Designing a nanobody against a bacterial PilZ domain-containing protein

This site poses a mixed chemical problem. It offers a strand whose backbone can take hydrogen bonds and, nearby, a largely hydrophobic helix and loop interrupted by a polar asparagine. A binder has to cover the greasy side chains while giving partners to the polar groups it buries. The target is a bacterial PilZ domain-containing protein, possibly just one domain of it, and the binder is a nanobody. All structures and binding outcomes here are computational estimates, and none has been measured.

The target sequence is: MSYKRQTIRLVIERHGELRRRGRTVACTVVDLSETGVRVRAGSAFTVGEELQLTCHLAKNRLLECTVEVTHATASSFGARITDISPEHLTQLKQFIDDLIAMNFPTA

The starting nanobody sequence is: QVQLVESGGGLVQVGGSLRLSCVVSGSTISGKSIGWYRQAPGKRREMVADILIEGYLLYAGSVKGRFTISRDNAKKTSYLQMNNVKPEDTGVYYCRLLASGTYWGQGTQVTVSS

Co-folded model of the target and the binder:
């Protein structure tokens, strides 16, 4: 049974790095959810590719995960997060939760 | 006295577009969170899109790539551009401002028909 809660998409701009077989390509993460990213890079990527992504979301918040390209243009791609450590998943969730708490206080 | 007035709702065909406006009086909107919620019959009011205090844009996953939030601080107005609308977008759309407290508009009805 699929969970019905909607994911949140956060439009940001954060420098990151993509890694494949030890090669590193600079990129910009341009949107982010708990399950996916959209990335702008200076080179093209192919649907189905898996890449390691590293991105500093904030001074004390690191995103490090494996992503799979789900759709691509010449200069950007969307990807789903396919592997992420519990520690980095917690950092991603906390980054989003802190923004939510500040902007949508209860009561 | 802070007031929010939504406009631009109405009937729209599936796949069509609609732009909602929220005009704020009695407060500035620069540096504040302003955004849009919606409520369909029998469902909870849900966030659709918001411009956060930090300046980031936040969207519900269900409107990903179809809706765009923006604002004009000089006109104290927020906009929600709804493209490629779907039947599940039907509902009352409310503007929300987070300032000295949380303020809501009266809502504007959006009805998506086939």
């Amino acid at each position: 049974m699929s969970y019905k809660r909607q994911t949140i998409r956060l439009v940001i701009e954060r420098h990151g790095e993509l890694r494949r077989r030890g090669r590193t390509v600079a990129c910009t993460v341009v949107d982010l959810s708990e399950t996916g990213v959209r990335v702008r890079a200076g080179s093209a990527f192919t649907v189905g590719e898996e890449l390691q992504l590293t991105c500093h979301l904030a001074k004390n918040r690191l995103l490090e995960c494996t992503v799979e390209v789900t759709h691509a243009t010449a200069s950007s791609f969307g990807a789903r997060i396919t592997d992420i450590s519990p520690e980095h998943l917690t950092q991603l969730k906390q980054f989003i939760d802190d923004l939510i708490a500040m902007n949508f206080p209860t009561a | 006295q802070v007031q929010l007035v939504e406009s631009g709702g109405g009937l729209v065909q599936v796949g069509g577009s609609l732009r909602l406006s929220c005009v704020v009086s009695g407060s500035t909107i620069s540096g504040k969170s302003i955004g849009w919620y919606r409520q369909a019959p029998g469902k909870r009011r849900e966030m659709v899109a918001d411009i956060l205090i930090e300046g980031y844009l936040l969207y519900a996953g269900s409107v990903k790539g179809r809706f765009t939030i923006s604002r004009d601080n000089a006109k104290k107005t927020s906009y929600l551009q709804m493209n490629n609308v779907k039947p599940e977008d039907t509902g009352v759309y409310y503007c929300r401002l987070l300032a000295s407290g949380t303020y809501w508009g009266q809502g504007t009805q959006v009805t998506v028909s086939s």

Residues are numbered sequentially along each chain, not by an antibody scheme. Every change is made in the binder and judged against the working design, meaning the best design so far.

In the starting model, binder L57, Y59 and G61 form backbone hydrogen bonds with target V11, R9 and T7, respectively. Binder Y37, M47, D50, L52, L58 and R96 gather around target F104, while binder I53, E54 and R96 hydrogen-bond to target N103.

If the binder undergoes S33N and L52S together, its complex with the target is predicted to form far less readily. Binder S33, in CDR1, only grazes target N103, whereas L52, in CDR2, rests against target L99, N103 and F104. The candidate has no reliable docked model, so its new contacts are unknown. Serine would remove most of the leucine's hydrophobic surface, but the effects of the two changes cannot be separated.

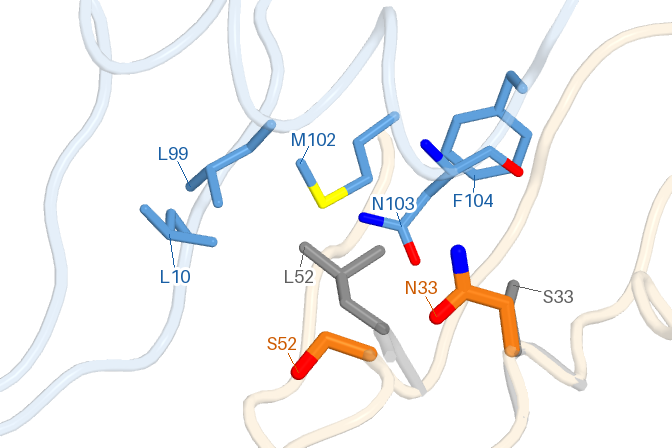
S33N and L52S, overlaid on the earlier pose near target L99, N103 and F104, with old side chains gray, new ones orange and target residues blue. Throughout, dashed lines are the polar contacts of just the one model drawn; a bond that most other predictions lack is treated as absent in the text.

With Y56K and L57F, both in CDR2, predicted binding deteriorates sharply. Binder Y56 lies against target I12, R14 and L99 and hydrogen-bonds to R14, while binder L57 pairs with and covers target V11. The candidate cannot be placed with confidence. Lysine would trade an aromatic ring for a positive charge beside an arginine, a plausible penalty, though the bulkier residue at 57 may also contribute.

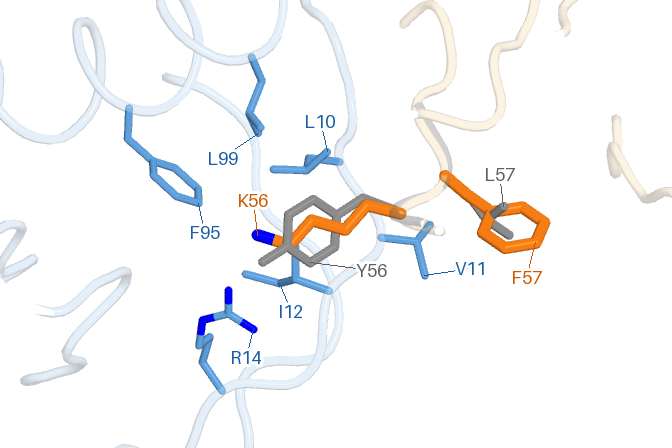
Y56K and L57F, overlaid on the earlier pose near target V11, I12, R14 and L99.

The next candidate adds L52D and E54T to the working design. It is predicted to be much the weaker binder. Binder E54, in CDR2, touches target L99 and hydrogen-bonds to N103, and no dependable pose shows what replaces those contacts. Aspartate at 52 would bring a charge against hydrophobic side chains, which is usually costly, but this pair does not isolate either change.

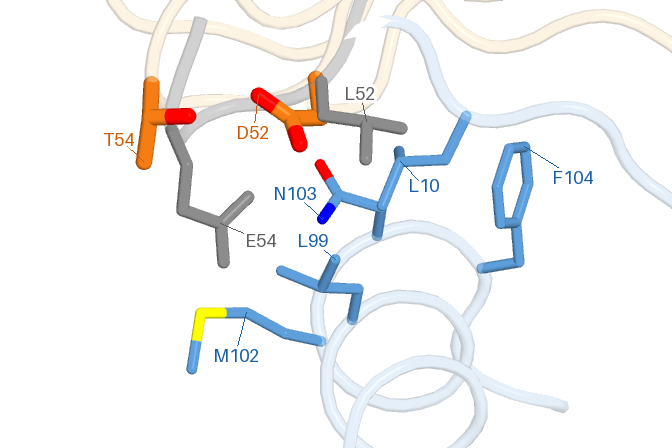
L52D and E54T, overlaid on the earlier pose near target L99, N103 and F104.

If the binder takes D50F alone, the complex is expected to form far less readily. Binder D50, in CDR2, sits against target F104. An aromatic ring looks like a natural partner for that phenylalanine, yet the candidate yields no convincing pose. The contacts do not explain the loss, although a larger side chain may be hard to fit among these particular neighbours.

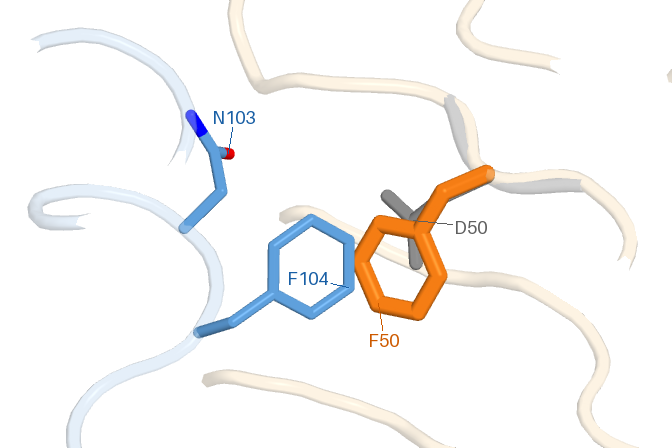
D50F, overlaid on the earlier pose beside target N103 and F104.

With L58Q, computed binding falls steeply. Binder L58, in CDR2, nestles against target I8, L10 and F104, all of them hydrophobic. The glutamine candidate has no trustworthy pose. The likely reason is that an amide pays to shed its water and finds no hydrogen-bonding partner among those side chains.

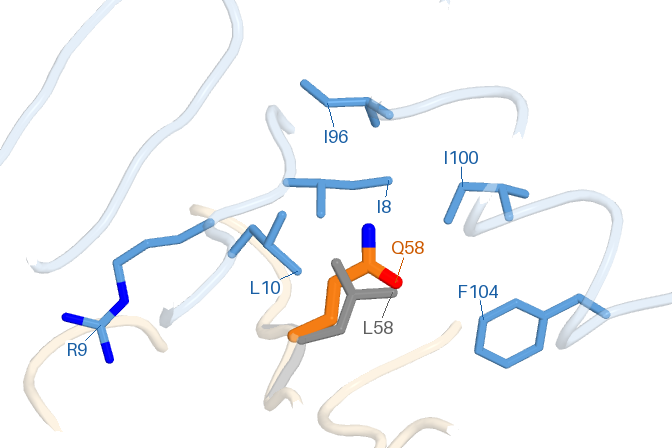
L58Q, overlaid on the earlier pose near target I8, L10 and F104.

The L52I candidate, also built from the unchanged starting design, is predicted to be a far weaker binder. The leucine's fit against target L99, N103 and F104 gives way to an uncertain pose. Isoleucine has the same size and similar hydrophobicity but branches closer to the backbone, which suggests that shape matters here.

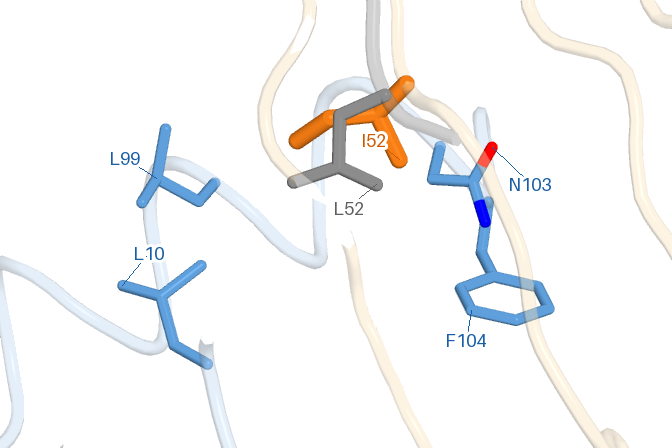
L52I beside target L10, L99, N103 and F104.

If the binder undergoes T102I, the complex is predicted to form more readily. Binder T102, in CDR3, has no consistent contact with the target, while isoleucine just brushes target P105. Elsewhere, binder framework residue K64 gains packing and a salt bridge with target D31. A hydrophobic side chain suits the proline ring, but so light a touch may not explain the whole gain. T102I enters the working design.

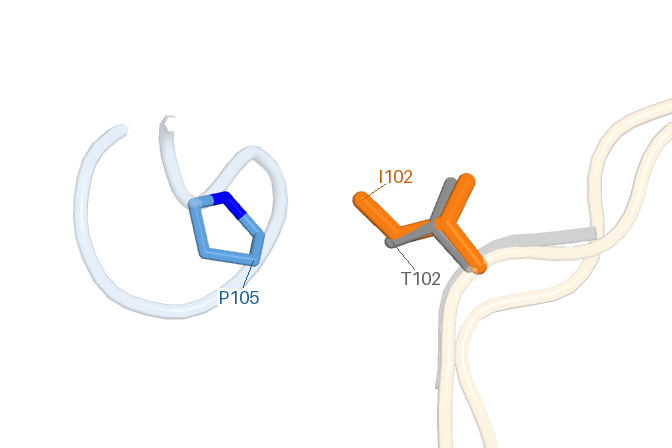
T102I beside target P105.

With Y56W, predicted binding improves. In the current model, binder Y56 contacts target L10, I12, R14 and L99 and hydrogen-bonds to R14. Tryptophan keeps the packing on I12, R14 and L99 and reaches target F95. It gives up L10 and the hydrogen bond, and binder K64 stops packing against target D31. The broader ring, spanning from the target's strand to its helix, probably outweighs those losses. Y56W is carried forward.

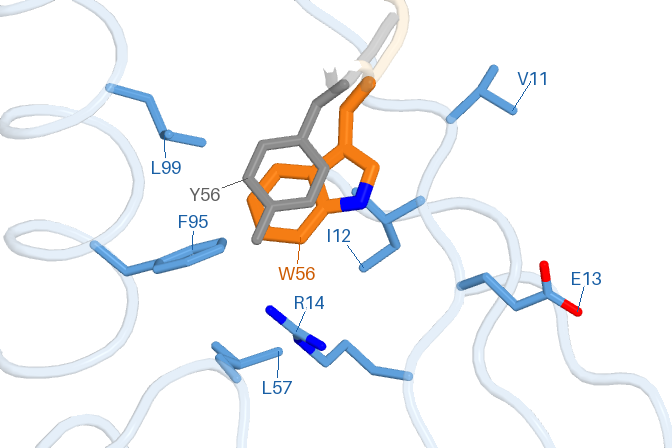
Y56W among target I12, R14, F95 and L99.

The next candidate combines D50F and E54T on this working design. It is predicted to be the stronger binder. F50 lies against target F104, as the aspartate did. T54 loses the glutamate's hydrogen bond to target N103 and only skims L99. Binder L52 and L58 come away from target F104, and binder I53 stops packing against N103.

Both changes appeared earlier in candidates that fared much worse, so context matters. Removing two negative charges from a largely nonpolar interface may help, and the shorter T54 or the previously adopted changes may let the new ring settle. Neither change can take the credit alone, and both join the working design.

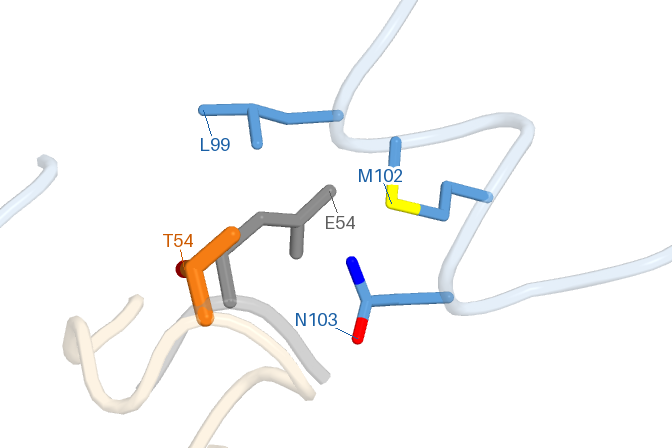
E54T near target L99, M102 and N103.

If the binder undergoes Y59F, the complex is expected to form less readily. In CDR2, either ring at 59 covers target V11, and the backbone hydrogen bond to target R9 persists. Binder I53 even regains its packing against target N103. Only a hydroxyl group has been removed, and the contacts do not reveal why that matters. The working design keeps its tyrosine.

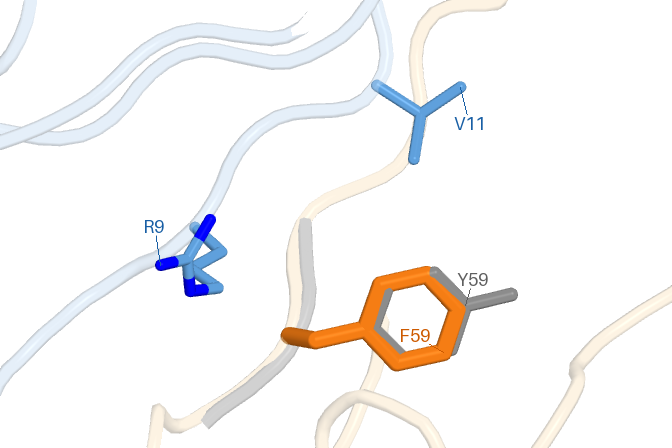
Y59F beside target R9 and V11.

With L52I, now tried on the updated working design, predicted binding deteriorates greatly. Binder L52 at this stage packs only against target N103, and isoleucine touches both N103 and L99. An added contact is evidently no guarantee of a better fit. The contacts leave the loss unexplained, but the same result in two backgrounds points to a preference for leucine's shape.

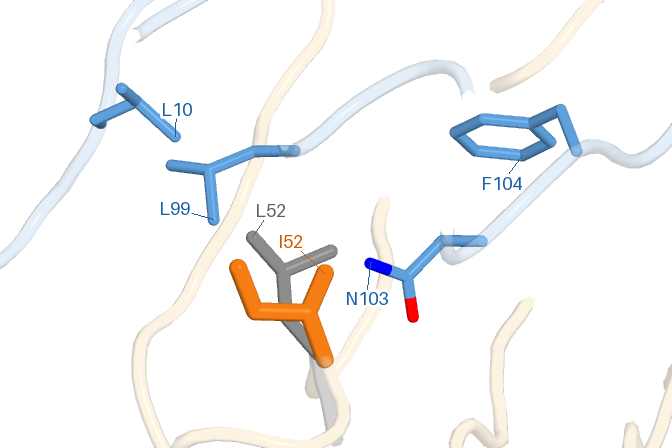
L52I near target L10, L99, N103 and F104.

The candidate carrying S33W and L58Q is predicted to be much weaker than the working design. Binder S33 now sits against target N103 and hydrogen-bonds to it, while binder L58 covers target I8 and L10. No reliable pose emerges after the changes. Tryptophan could crowd the asparagine, but L58Q was already very damaging alone, so the share due to S33W is unknown.

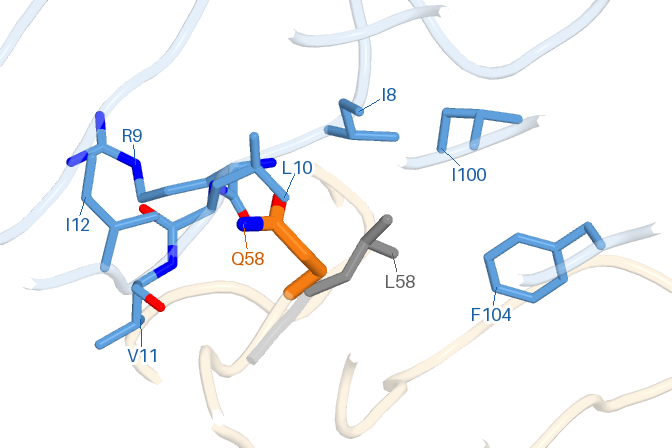
L58Q, overlaid on the earlier pose near target I8, L10 and F104.

If the binder takes L52F, the complex is predicted to form far less readily. The ring leaves target N103, the leucine's partner, for target L10 and L99, and the backbone of neighbouring binder I53 loses its hydrogen bond to N103. The extra bulk probably shifts the loop. Together with the isoleucine results, this suggests that hydrophobicity alone is not enough at 52.

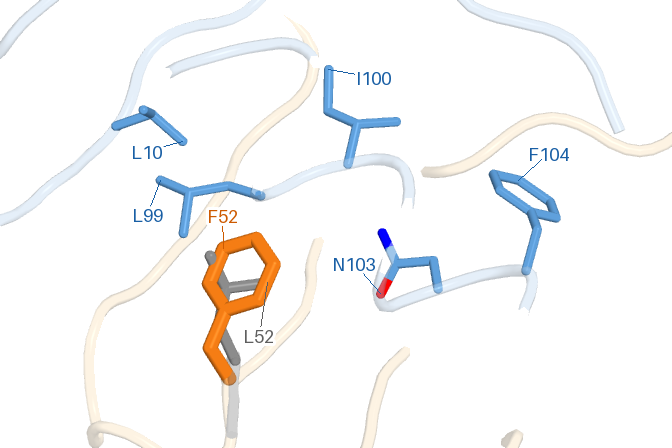
L52F among target L10, L99, N103 and F104.

With W56F, computed binding drops sharply. Phenylalanine still meets target I12, R14 and L99 but no longer reaches F95. It has neither tryptophan's span nor the hydroxyl with which tyrosine can bond to R14. The comparison supports the inference that tryptophan's advantage comes from extending to F95, and W56 stays.

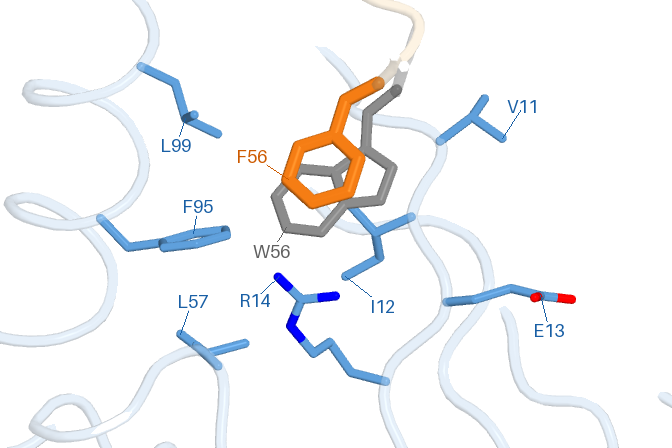
W56F among target I12, R14, F95 and L99.

The S33K candidate, built from the same working design, is predicted to be by far the weaker binder. Lysine still touches target N103 but loses serine's hydrogen bond to it. Binder I53 and R96 also lose their hydrogen bonds to N103, and I53 comes off target M102. Binder L58 regains contact with target F104, which does not compensate. A long, charged side chain seems to disrupt the close polar arrangement around the asparagine.

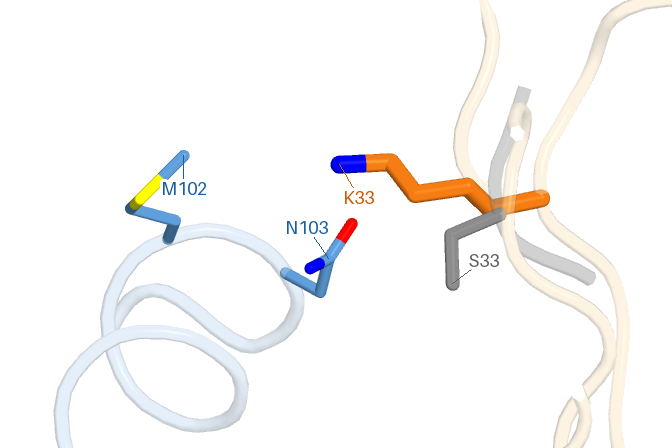
S33K beside target M102 and N103.

If the binder undergoes I53L, the complex is expected to form about as readily. Leucine at this CDR2 position keeps the contact with target M102 and the backbone hydrogen bond to N103, and adds packing against N103. A backbone bond needs no particular side chain, which may be why the swap is tolerated. With no clear gain, the working design retains I53.

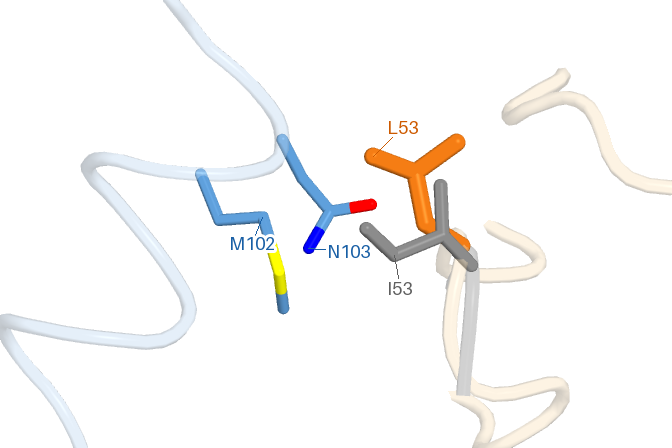
I53L beside target M102 and N103.

The best design overall carries D50F, E54T, Y56W and T102I. It is predicted to bind far better than the starting nanobody, and its interface is modelled with confidence.

Its sequence is: QVQLVESGGGLVQVGGSLRLSCVVSGSTISGKSIGWYRQAPGKRREMVAFILITGWLLYAGSVKGRFTISRDNAKKTSYLQMNNVKPEDTGVYYCRLLASGIYWGQGTQVTVSS

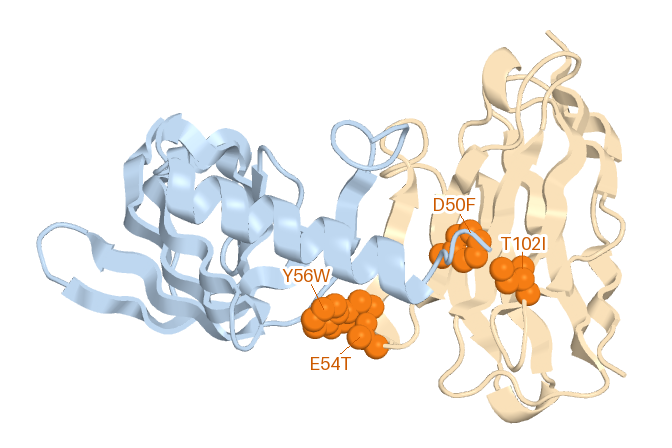
The whole final complex, with the target pale blue, the binder pale orange and the side chains that differ from the start shown as orange spheres.

The predictions favor a binder that pairs its backbone with target T7, R9 and V11, through binder G61, Y59 and L57, and lays fitted hydrophobic side chains alongside. They favor leucine at binder 58 over target I8 and L10, tyrosine rather than phenylalanine at 59, and tryptophan at 56 to span target I12, R14, F95 and L99. Target F104 is held by binder Y37, M47, F50 and R96, though F50 is favored only in the company of T54, W56 and I102. Binder L98 and I102 offer nonpolar surface to target P105.

Around target N103, the predictions favor a small hydrogen-bonding serine at binder 33, leucine specifically at 52, and intact hydrogen bonds from R96 and the backbone of 53, where isoleucine and leucine serve about equally. They argue against lysine at 33, glutamine at 58, phenylalanine at 56, and any reshaping of 52, even when it adds contacts.